# Substitutions in a minibinder against peptidoglycan hydrolase gp27

The target was peptidoglycan hydrolase gp27 from Acyrthosiphon pisum secondary endosymbiont phage 1.

Target sequence: MTKPLTKGEIVLFALRKAGIASEATNIDVEPQSFEEGINDLEDLMAELQITFGDLGYQFSAEEENPTSDDASGLPRKYKQVMGYQLMLRMLSDYGIEPTPRQEASAAAAYDALLTDTLSVPSIARRGDMPVGQGNNYTALGTASYYVERGFHAKNTDPVS

Starting binder: SPSSERRIRRVMNIYARFLLFAAYARRGFEPARKVARRQLRRFGRLFDELEPEEQEVALALIEEEERAQ

Backbone model:
Amino acid sequence: MTKPLTKGEIVLFALRKAGIASEATNIDVEPQSFEEGINDLEDLMAELQITFGDLGYQFSAEEENPTSDDASGLPRKYKQVMGYQLMLRMLSDYGIEPTPRQEASAAAAYDALLTDTLSVPSIARRGDMPVGQGNNYTALGTASYYVERGFHAKNTDPVS
Amino acid sequence: SPSSERRIRRVMNIYARFLLFAAYARRGFEPARKVARRQLRRFGRLFDELEPEEQEVALALIEEEERAQ
């Protein structure tokens, strides 16, 4: 049995890929910044569950703060995709445009997640949602490069 | 300052996510309700940590966004 993937491992991956960690920039990673990264991960995972359903992520109780040593509940194969998605969120918060390489890596990892989680990969470019489905408020609507890969995040039909 | 701009931007991004998922929750997408509550709580905490001048900027941006609706 492999070691559990911790929430801290995902956040550190994201910080490293964003170039925010001290090893990649002159910007020091402060404890508050890392702790906010853990909170960012919780919010990201809740957002992704709108698209993918329950991925197994272990949410902290509402009145408790998540910690870096907490097991994420995710299989280790998802470290990269969640780390890259978190990276994009962090870059946006710092007002930094992702480089083409950062965007491409995130897109490739996200595409692999879509393939891994879908029973029929050929329909991945059409968003099927539960009752009450959105009018275009999905998180995927903010990632236009997924649309160019044949994913139609805003092209949903009502389930009847 | 760059640090102030970063803090304000982060607060505004969290507010925008709150609005997005609150809208989903109002349309009955229940998983979005938890996300919206979390974002609002987080917004409040980070807003309170802003300097008074930064708070004024954030409120002005919020008011501007609401008028544009």

All structures and outcomes here were computed, and none was confirmed by experiment.

## R6->Y + I14->L + Q39->V

The starting binder, the first reference, had no reliable placement on the target, so the contacts of R6 and I14 (helix 1) and Q39 (helix 2) were unknown. With these substitutions, it was predicted to grip worse, and they were dropped.

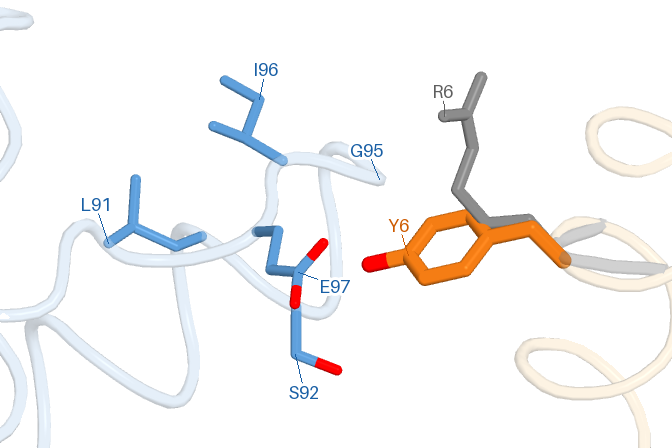
R6->Y near target S92 and I96, with the old side chain (gray) overlaid on the new pose (new side chain orange, target residues blue). Each close-up shows one of several predicted models, with close polar atoms joined by dashes; the description keeps to bonds found in a majority of the models.

## F29->N + V35->M

Binder F29 lay in a loop and V35 in helix 2, neither with known partners. After these substitutions, predicted affinity was about the same. Placement remained uncertain, and the reference stood.

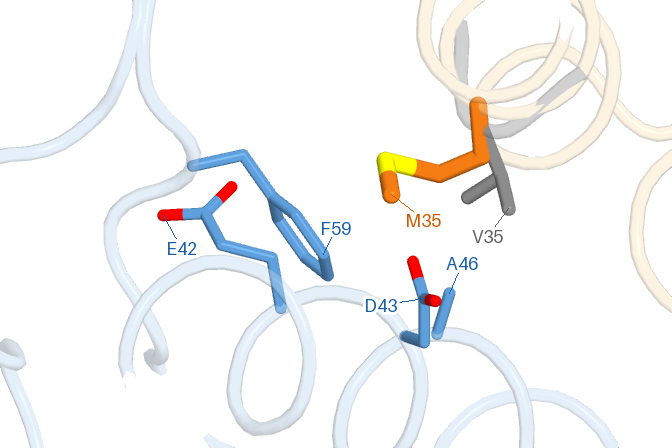
V35->M overlaid near target A46 and F59.

## N13->S + F29->A

This mutant shortened binder N13, in helix 1, and F29. When it came to this pair, modelled binding got worse, with no dependable structure to explain why.

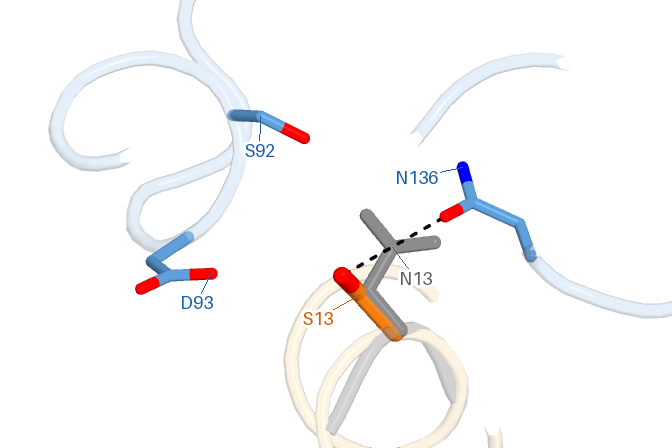
N13->S overlaid near target S92 and D93.

## N13->H + L20->Y + F29->N

Rings replaced N13 and L20 in the binder's first helix, while the loop lost one. With these substitutions, the predicted grip weakened, and the contacts stayed unknown.

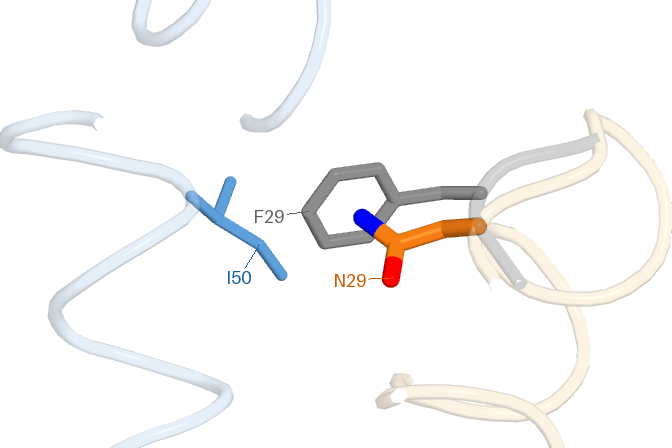
F29->N overlaid near target I50.

## R6->Y + F29->N + E65->M

Two earlier substitutions joined the replacement of binder E65, in helix 3. Afterward, predicted affinity was far higher, and this mutant became the reference.

The binder now had a defined pose: Y6 lay against target D93 and Y94, N29 against target D128, and M65 against target Y146. Aromatic and methionine side chains plausibly suited those tyrosines. Only E65->M was previously untried, but it may have needed its companions.

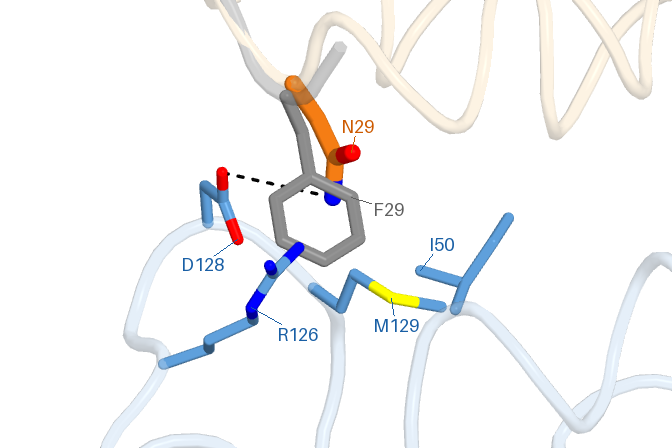
F29->N overlaid near target I50 and D128.

## N13->H + E30->P + P31->L + R33->A

Binder N13 hydrogen-bonded to target S92 and D93. In helix 2, P31 grazed target I50, while E30 and R33 lacked lasting partners. For this set, computed binding got worse.

H13 bonded to target D93 and S144, and L31 reached target A46 and F59, but the binder shifted, and its R9, R10 and A16 lost packing. Those losses may have outweighed the gains.

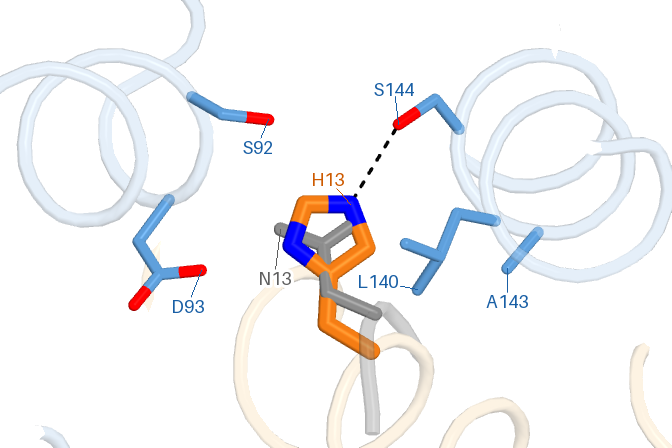
N13->H beside target S92, D93 and S144.

## N13->H + V35->Y

Binder N13 was replaced again, along with V35, which rested on target A46, E47 and I50. With both changes, the binder was expected to grip about the same, so neither was kept.

H13 again bonded to target D93 and S144, and Y35 reached target F59, but binder N29 left target D128. Gains and losses perhaps cancelled.

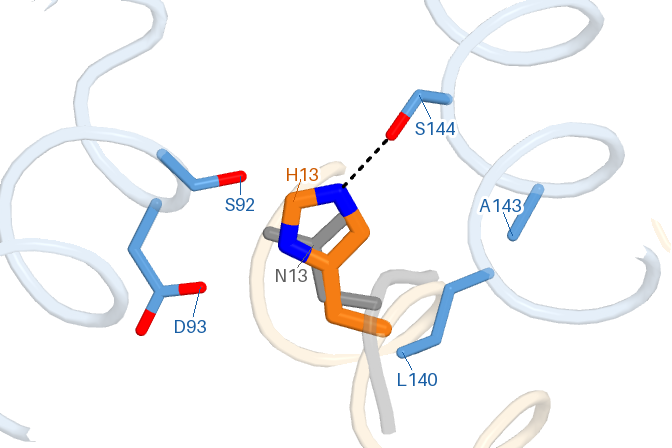
N13->H beside target D93, L140 and S144.

## P2->A + V35->Y

The same replacement of V35 accompanied one at binder P2, which had no stable contact. After these substitutions, predicted affinity was far lower. No trustworthy pose remained to show which was responsible.

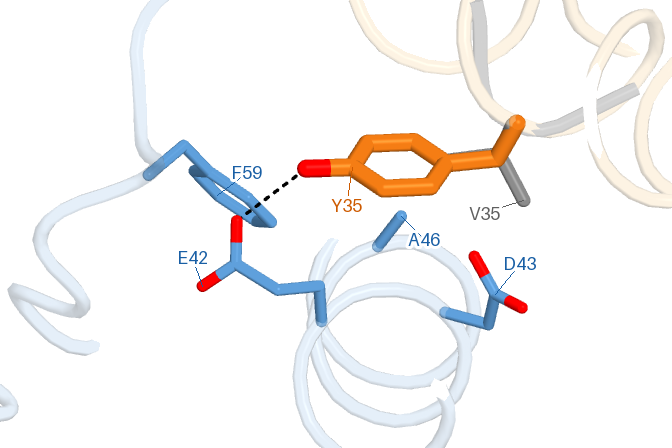
V35->Y overlaid near target D43, A46 and F59.

## Y6->R + E56->A

Binder Y6 leaned on target D93 and Y94, whereas E56, in helix 3, had no regular partner. As for this pair, modelled binding got much worse, and the placement became uncertain. Losing the tyrosine's packing seemed the likelier cause, although E56->A could have contributed.

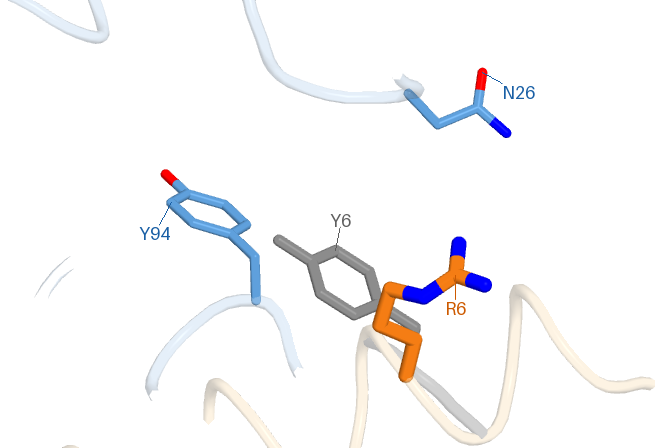
Y6->R overlaid near target N26 and Y94.

## L20->W + V35->Y + Q39->V + I62->L

Binder L20 touched target A139, V35 sat on target A46, E47 and I50, and Q39 hydrogen-bonded to target E47. Binder I62 made no lasting contact. With these substitutions, the binder was predicted to grip better and became the reference.

In a shifted pose, W20 covered target E47 and I50, while Y35 hydrogen-bonded to target D43 and the E42 backbone and lay against A46 and F59. V39 only brushed target D43, and L62 stayed unengaged. Tryptophan may have taken over the surface that V35 had covered, which could explain why V35->Y had brought no gain in earlier combinations.

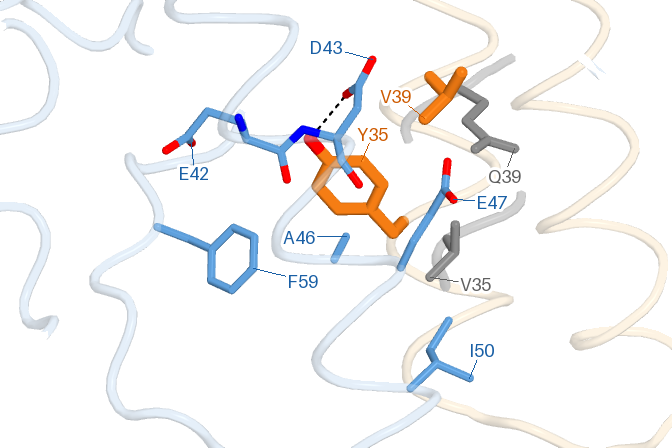
V35->Y + Q39->V beside target E42, D43, E47 and F59.

## E5->W + R9->L + Y35->H

Binder E5 had no steady partner, R9 lay along target D93, Y94, G95 and V147, and Y35 spanned target E42, D43, A46 and F59. After the substitutions, computed affinity was lower.

H35 kept a bond to target D43 but lost F59, and L9 touched only target Y94 and Y137. Shorter reach at either position may have hurt.

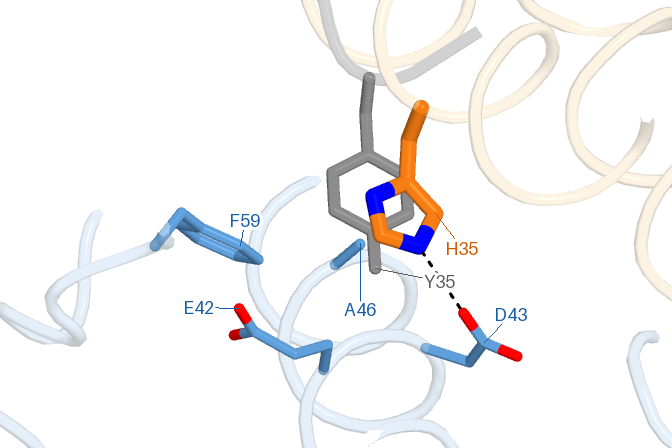
Y35->H beside target D43, A46 and F59.

## N29->V + R42->H

Binder N29 skimmed target I50, while R42, in helix 2, formed salt bridges with target E36, D40 and D43. Here, predicted binding got worse.

V29 found target I123, and H42 hydrogen-bonded to target E36 and D43, but the salt bridges vanished. A shorter, mostly neutral histidine probably suited this acidic cluster less well.

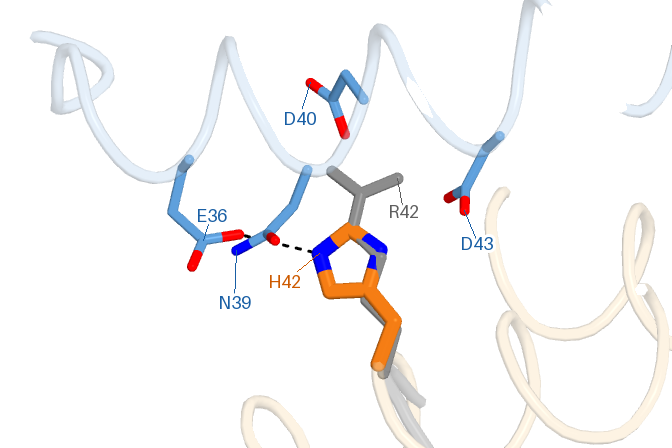
R42->H overlaid near target E36, D40 and D43.

## I8->W + N13->Y + N29->M + M65->F

Binder N13 bonded to target S92 and D93, and M65 touched target Y146, while binder I8 and N29 were scarcely engaged. With all four enlarged, the modelled grip was far worse, and no reliable pose emerged. Crowding was a possible cause, but could not be traced to one position.

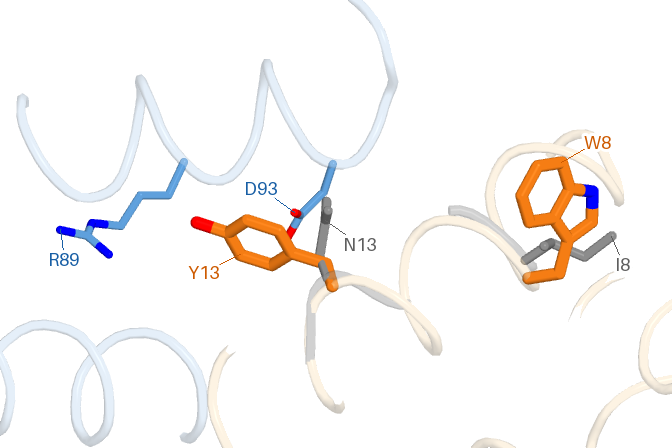
N13->Y + I8->W overlaid, with target R89 and D93.

## W20->L + N29->F + V39->Q

This mutant restored three starting residues. Binder W20 had covered target E47 and I50, whereas N29 and V39 made only glancing contact. After the reversions, expected affinity was far lower, and the binder could no longer be placed reliably. This fitted a role for W20 without isolating it.

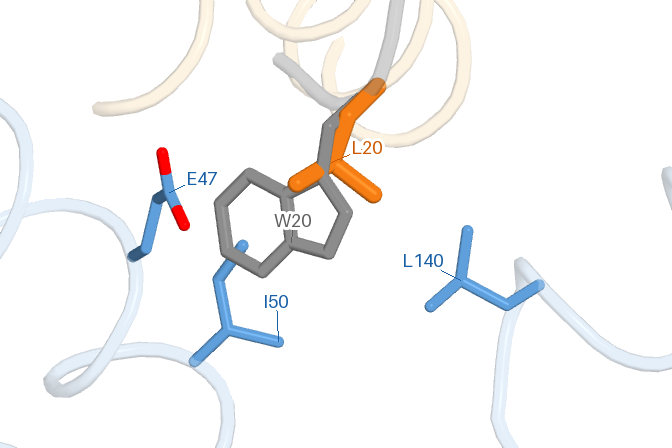
W20->L overlaid near target E47, I50 and L140.

## R10->Y + N29->E + E49->N + L61->I

Binder R10 formed salt bridges with target E36, D40 and D93, and L61 touched target G150. Binder N29 and E49 had little or no contact. When it came to these substitutions, predicted binding stayed about where it was, and the reference was retained.

Y10 hydrogen-bonded to target Q32 and D40 and met Y94, while I61 added target V147 and F151. These gains may have offset the lost salt bridges and the repulsion between binder E29 and target D128.

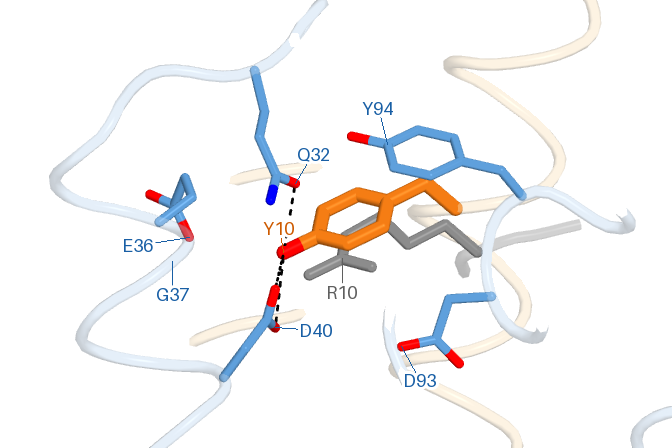
R10->Y beside target Q32, D40, D93 and Y94.

## N13->H + P31->L

Binder N13 still bonded to target S92 and D93, and P31 had no persistent contact. With this pair, the binder was predicted to grip better, and both were kept.

As the pose adjusted, H13 bonded to target D93 and S144 and nestled against S92, L140 and A143. L31 covered target A46, I50 and F59, a nonpolar patch likely to suit leucine. The pair had fared worse alongside E30->P + R33->A in an earlier reference, so its value apparently depended on context.

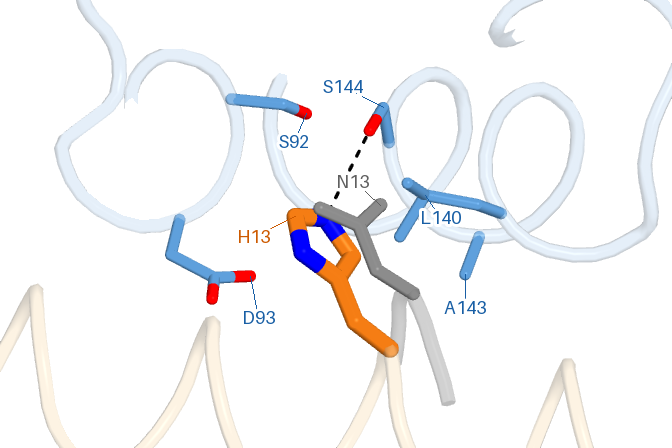
N13->H beside target D93, L140, A143 and S144.

## The final binder and what the predictions favored

That last mutant was the best overall, with far better predicted binding than the start. It carried R6->Y + N13->H + L20->W + F29->N + P31->L + V35->Y + Q39->V + I62->L + E65->M.

Final sequence: SPSSEYRIRRVMHIYARFLWFAAYARRGNELARKYARRVLRRFGRLFDELEPEEQEVALALLEEMERAQ

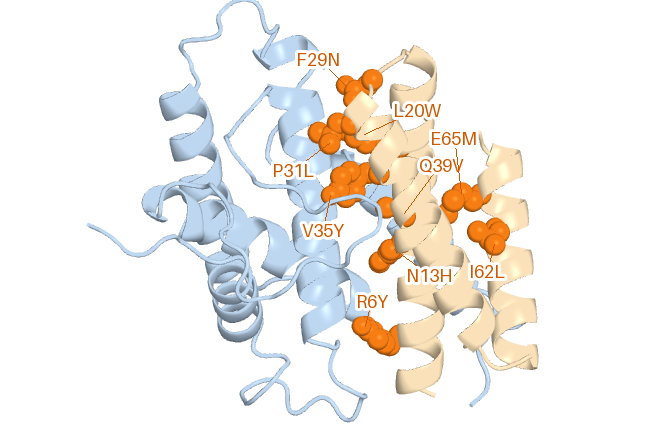
The final complex, with the target pale blue, the binder pale orange and the substituted side chains as orange spheres.

The predictions favored large nonpolar or aromatic side chains around target A46, I50 and F59, supplied by binder W20, F21, L31 and Y35. They also favored tyrosine at binder position 6 against target Y94, a compact hydrogen-bonding residue at 13 beside target D93, and methionine at 65 against target Y146. Because substitutions came in groups, these individual roles remained inferences.

The acidic target residues E36, D40 and D43 were met by binder arginines 10, 17, 42 and 45, although tyrosine at 10 was tolerated in one combination. The predictions argued against combinations that shortened binder R9, Y35 or R42, removed the rings at 6 or 20, or added bulk at 8, 13, 29 and 65 together.